# Mutating a minibinder against a GreA/GreB C-terminal domain

The starting design is a 92-residue helical minibinder. Its target is the C-terminal region of a GreA/GreB transcription elongation factor from Cyclobacteriaceae. All structures and binding effects here are computed and would need confirming by experiment.

Target: MQELKEKIFQAAIRQLKEKISLLQQERKAVSEGILEDTKSSAGDKFETGREMMTQDLKTIENTIEKLQEDLEEIYRVQSIKSNSEAVREGSLIQLGTDFFLISASIGQLEVDGKKYFLLSRNSPLGQLLIGKKKGENVLFRGKPQAILDVQ

Starting design: SESESESEEKEEQREESKEEIEELKEELDDEDLDDEEEEEIIYELSIVIIDFLVEAIEDDPDEDELILLLASQDPDDPEGLEFLLSVYEKYV

The binder's helix 3 lies across the target's strand residues F100, F117, L119 and F140. Helix 2 meets the target's P124, F140 and R141, while the loop after helix 3 and the start of helix 4 reach toward its S120, N122 and K66. Each mutant is built on the working design, the best so far. Mutated positions always belong to the binder.

## 1. I67L+L68K

In helix 3, I67 rests against the target's F140 and R141, and L68 sits among its D98, F100, F117 and F140. The I67L+L68K mutant is predicted to bind far less avidly than the working design. No reliable pose emerges. Burying a charged lysine among three aromatic rings is a likely cost, though I67L may contribute.

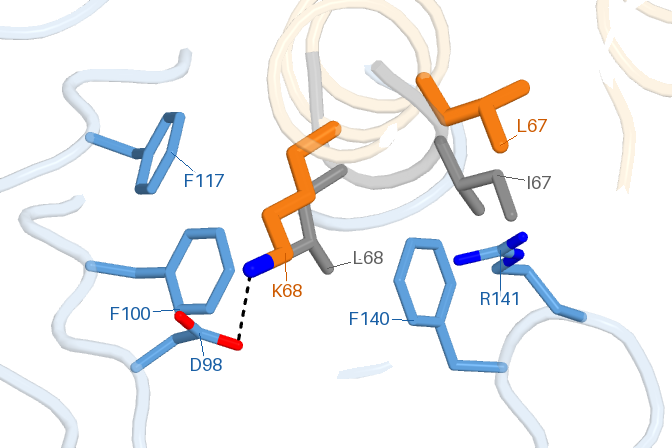
L68K and I67L by the target's F100, F117, F140 and R141, with old side chains gray, new ones orange and target residues blue. Here and below, any dashes link polar atoms that lie close in one sampled model; the description keeps to bonds found in a majority of the models.

## 2. E65N+I67W

E65, in helix 3, hydrogen-bonds to the target's Q108, touches F117 and forms a salt bridge with K115; I67 contacts the target's F140 and R141. This pair sharply reduces predicted binding relative to the working design. The complex has no dependable geometry. Asparagine cannot form the salt bridge, and tryptophan may be too bulky.

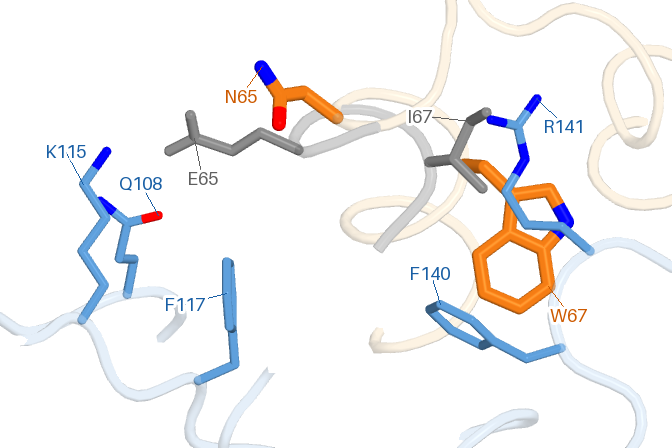
I67W and E65N near the target's Q108, K115, F140 and R141.

## 3. E65Q+D77G

Both old residues pair with target lysines: E65 with K115, and the loop residue D77 with K66. With E65Q+D77G in place, the modelled binder falls far short of the working design. Its placement is uncertain. Glutamine keeps glutamate's length without its charge, and glycine has no side chain, so losing both salt bridges is a plausible cause.

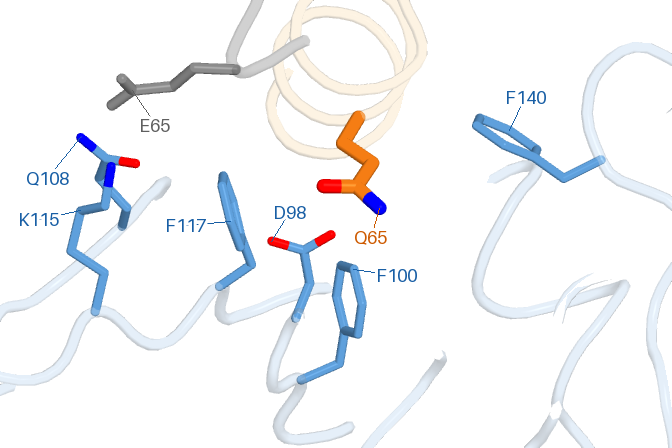
E65Q laid onto the earlier design's pose, near the target's Q108, K115 and F117.

## 4. P75T+D77W

In the loop after helix 3, P75 touches the target's N122 and D77 pairs with its K66. With the working design as the baseline, P75T+D77W greatly lowers predicted affinity. No convincing pose is found. Removing proline may loosen the loop, while tryptophan trades an ion pair for bulk.

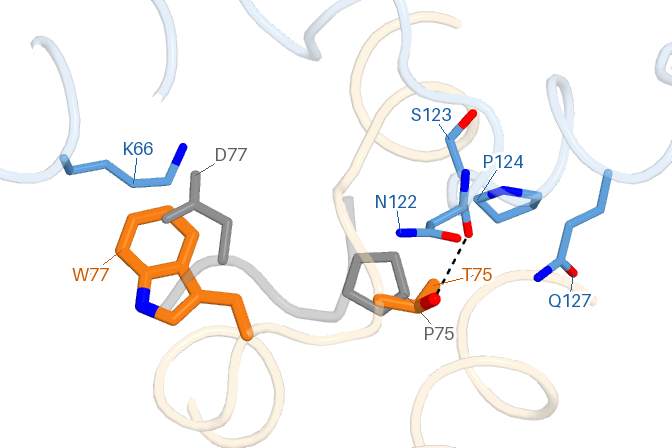
P75T and D77W beside the target's K66 and N122.

## 5. L69F+P75D

L69, in helix 3, leans on the target's F117, and P75 meets its N122. Predicted affinity for L69F+P75D is severely compromised. The binder finds no clear seat. Phenylalanine may crowd the target's ring, or the loop may again miss its proline.

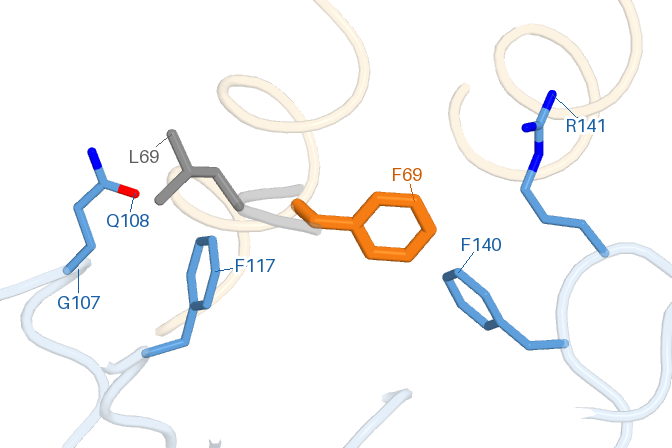
L69F laid onto the earlier design's pose, near the target's Q108 and F117.

## 6. A71K+E79N

A71, in helix 3, touches the target's F140 and makes a backbone-to-backbone hydrogen bond with L125. E79, in helix 4, lies against the target's K66. Variant A71K+E79N is predicted to be strongly affinity-lowering. Its docking is unresolved. Lysine brings charge into nonpolar surroundings, and asparagine removes an acid beside a target lysine; either could hurt.

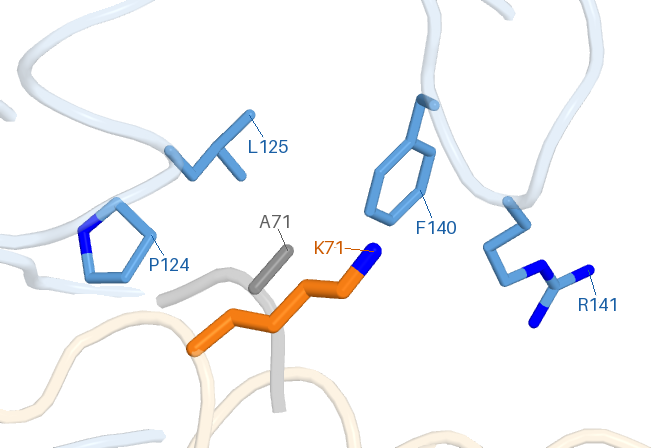
A71K near the target's P124, L125 and F140.

## 7. V54W+D59E

V54, in helix 2, contacts the target's F140 and R141, while D59 in the next loop forms salt bridges with its R141 and K143. The V54W+D59E mutant should, by prediction, bind much less avidly than the working design.

W54 keeps only the F140 contact, and E59 holds nothing consistently. The binder's I57 also loses its backbone hydrogen bond to the target's R141, although D64 gains a salt bridge there. Disruption around that arginine probably outweighs the gain.

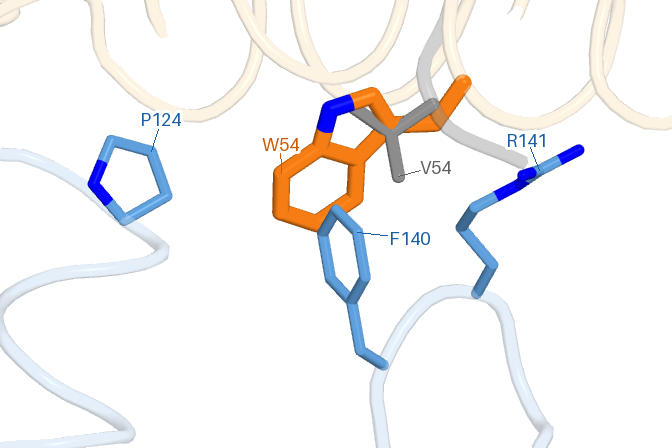
V54W beside the target's P124, F140 and R141.

## 8. E55R+E65L

E55, in helix 2, only grazes the target's R141, whereas E65 engages its Q108, K115 and F117. The computed effect on binding is a steep drop from the working design. No trustworthy pose results. Leucine cannot make E65's polar bonds, and the new arginine may repel the target's R141.

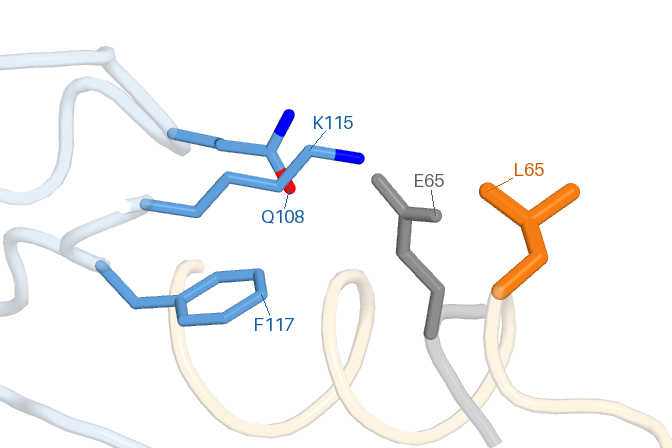
E65L near the target's Q108, K115 and F117.

## 9. I67Y+E79Q

I67 lies against the target's F140 and R141, and E79 against its K66. With I67Y+E79Q in place, the binder is predicted to underperform the working design.

Y67 keeps both contacts and adds a hydrogen bond to the target's R141 backbone. Q79 leaves the target's K66 for the backbone of N62. The binder's E58 and D60 pick up the target's R141, while V54 lets go of it and F140. With gains and losses mixed, the cause is unclear, though the missing charge near K66 is a candidate.

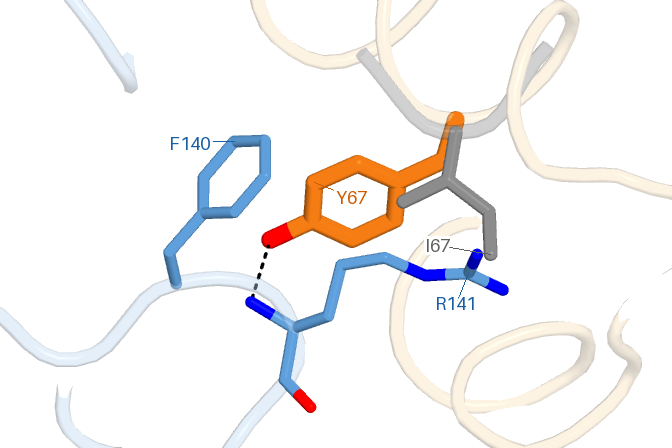
I67Y beside the target's F140 and R141.

## 10. E65L+L69V

E65 and L69 both touch the target's F117, and E65 also bonds to its Q108 and K115. Against the working design, E65L+L69V lowers computed affinity by a wide margin. The bound arrangement is undefined. Leucine again forfeits the polar bonds, and the shorter valine may not reach the ring.

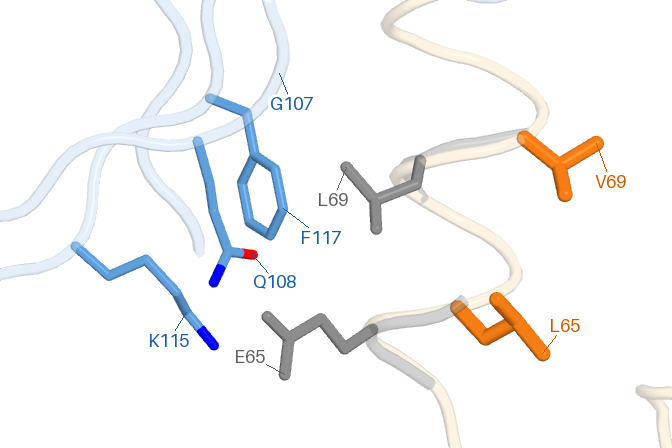
E65L and L69V near the target's Q108, K115 and F117.

## 11. A71Q+D76R

A71 contacts the target's L125 and F140, while the loop residue D76 only brushes its N122. Predicted affinity for A71Q+D76R is compromised. Both new residues keep the old contacts, but the binder's V54 detaches from the target's F140 and R141. The polar glutamine may suit this nonpolar spot poorly, though the contacts do not settle it.

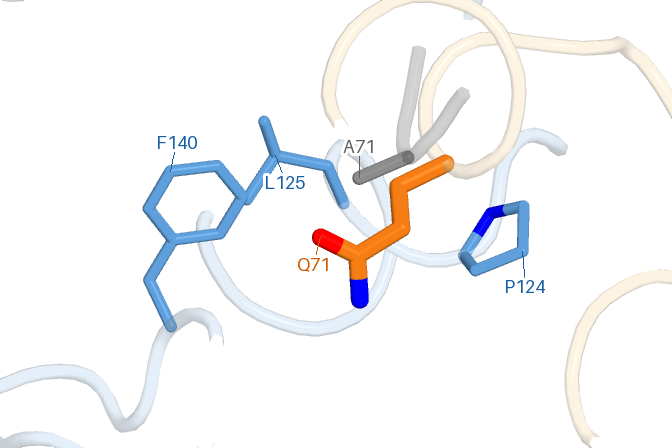
A71Q near the target's P124, L125 and F140.

## 12. A71M+E79F

A71 sits by the target's L125 and F140, and E79 by its K66. Variant A71M+E79F comes out as affinity-lowering in the prediction.

M71 preserves alanine's contacts, and F79 lies on the target's N62 and K66. The binder's V54 disengages, while D64 pairs with the target's R141. As in mutants 6 and 9, the acid at 79 is gone, which may matter more than the added packing.

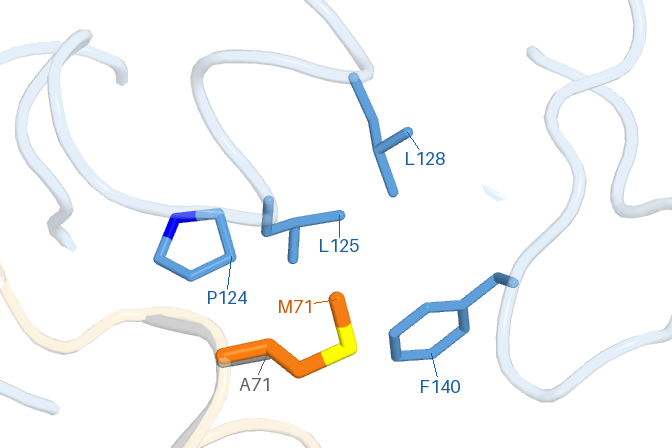
A71M among the target's P124, L125, L128 and F140.

## 13. E58Y+D59G

E58, at the end of helix 2, makes only glancing contact with the target's R141; D59 pairs with its R141 and K143. The E58Y+D59G mutant is expected to bind far less avidly than the working design. It yields no credible pose. Stripping two acids from beside two basic target residues probably weakens the attraction.

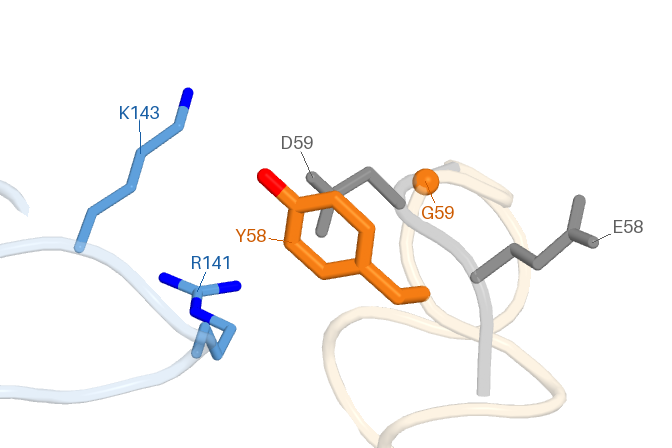
E58Y and D59G near the target's R141 and K143.

## 14. I67E+D74Q

I67 packs against the target's F140 and R141, and the loop residue D74 hydrogen-bonds to its S120. Modelled binding for I67E+D74Q is greatly reduced from the working design. The binder cannot be placed reliably. Glutamate is a poor partner for an aromatic face, and the longer glutamine may miss the serine.

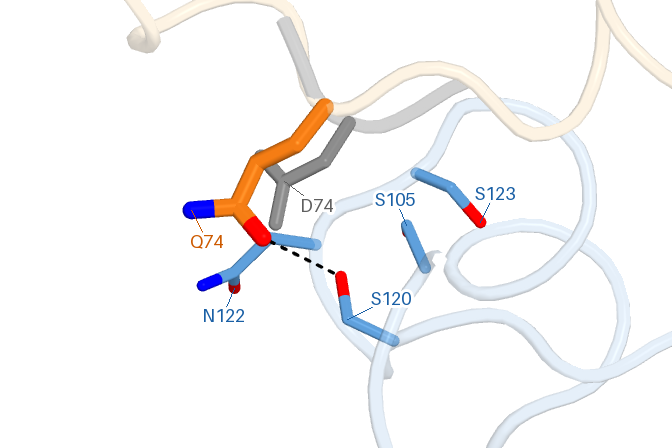
D74Q near the target's S120, N122 and S123.

## 15. E65D+A71Q

E65 reaches the target's Q108, K115 and F117, and A71 its L125 and F140. With E65D+A71Q in place, the binder is predicted to trail the working design by a long way.

D65 keeps only the salt bridge, and Q71 only the backbone bond. The binder's V54 disengages, while D64 gains the target's R141. Aspartate, one carbon shorter, seems to supply glutamate's charge without its reach. The working design is still the starting sequence.

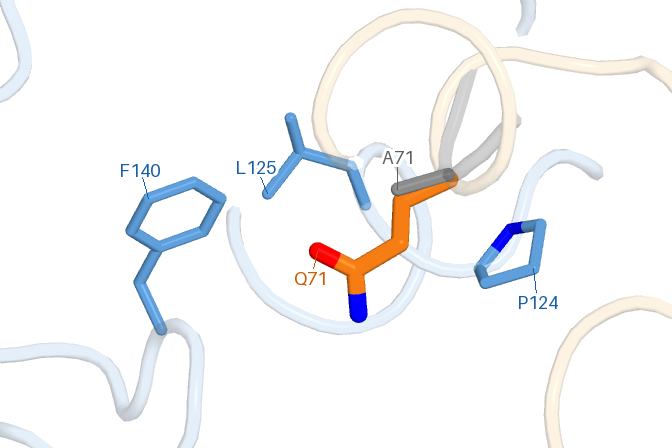
A71Q beside the target's P124, L125 and F140.

## 16. L68I+A71M

L68 nestles among the target's D98, F100, F117 and F140, and A71 meets its L125 and F140. With the working design as the baseline, L68I+A71M raises predicted affinity, and both mutations are carried forward.

I68 keeps all three phenylalanines but leaves D98, and M71 retains alanine's contacts. The binder's V54 stops packing against the target, and D59 loses its salt bridge to the target's R141. These contacts do not explain the gain; a closer hydrophobic fit is one possibility. Unlike mutant 12, this one pairs M71 with I68 and keeps E79, so neither mutation can take sole credit.

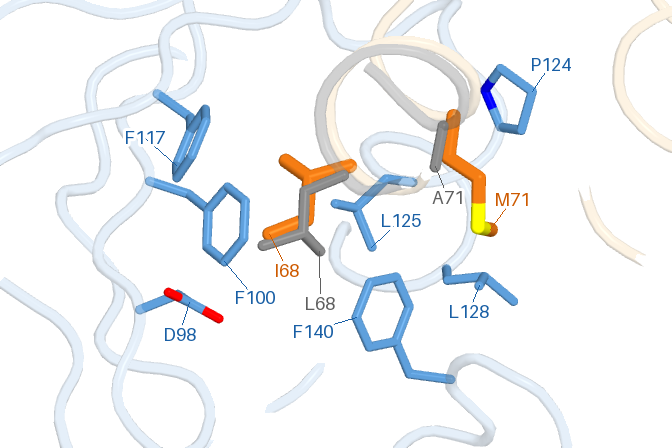
L68I and A71M among the target's F100, F117, P124, L125 and F140.

## 17. E65D+I67L

In the updated working design, E65 pairs with the target's K115 and I67 touches its R141. Predicted affinity for E65D+I67L is compromised relative to that design, which stays as it is.

Both contacts survive, but D65 now sits close to the target's D98. Repulsion between the two acids is a plausible penalty, although the leucine's share is unknown.

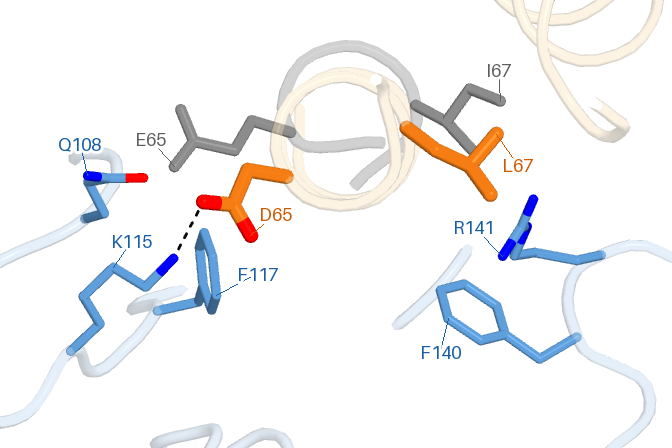
E65D and I67L near the target's K115, F117, F140 and R141.

## 18. I67Y+Q73V

I67 touches the target's R141, and the loop residue Q73 skims its S105, S123 and P124. Variant I67Y+Q73V is predicted to be affinity-enhancing, and both mutations join the working design.

Y67 packs against the target's F140 and R141 and hydrogen-bonds to the R141 backbone, while V73 remains peripheral. The binder's D60 gains a backbone hydrogen bond to the target's R141, D64 meets F140, and M71 shifts from F140 to P124. Tyrosine's ring and hydroxyl plausibly suit this spot. It made the same contacts in mutant 9, however, so the outcome seems to depend on the accompanying residues, perhaps including the retained E79.

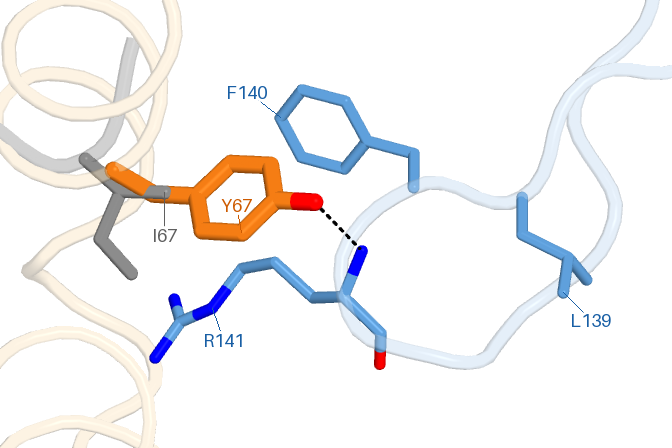
I67Y beside the target's L139, F140 and R141.

## What the predictions favor

The best design overall carries I67Y+L68I+A71M+Q73V. It has a confidently modelled interface and is predicted to bind far better than the starting design.

Final design: SESESESEEKEEQREESKEEIEELKEELDDEDLDDEEEEEIIYELSIVIIDFLVEAIEDDPDEDELYILLMSVDPDDPEGLEFLLSVYEKYV

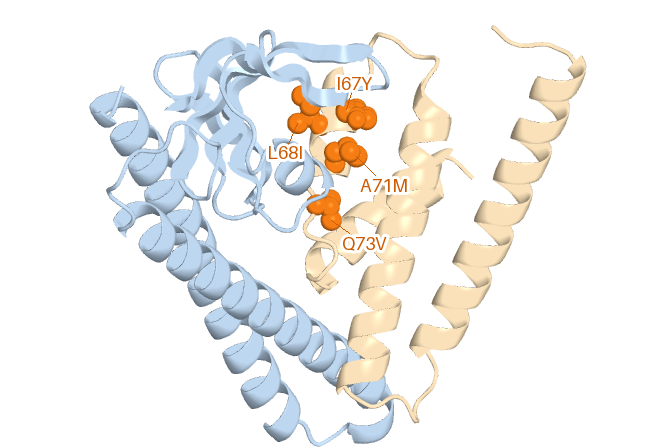
The whole final complex, with the target pale blue, the binder pale orange and side chains that differ from the start as orange spheres.

Because mutations came in pairs, preferences at single positions are inferences. The predictions favor a hydrophobic center on the binder's helix 3: isoleucine at 68 against the target's F100, F117 and F140, leucine at 69 on F117, and methionine at 71 by P124. Tyrosine at 67 offers both a ring for the target's F140 and a hydroxyl for its R141 backbone.

Around that center, they favor acids facing the target's basic residues: binder D64 at R141, E65 at K115, and D77 and E79 by K66. Glutamate at 65 also reaches the target's Q108, and every mutant replacing it fares worse. The binder's D74 supplies hydrogen bonds to the target's S120 and N122, while V54's packing appears dispensable.

The predictions argue against charged side chains at binder positions 67, 68 and 71, against shortening or neutralizing E65, and against giving up D59, P75, D77 or E79.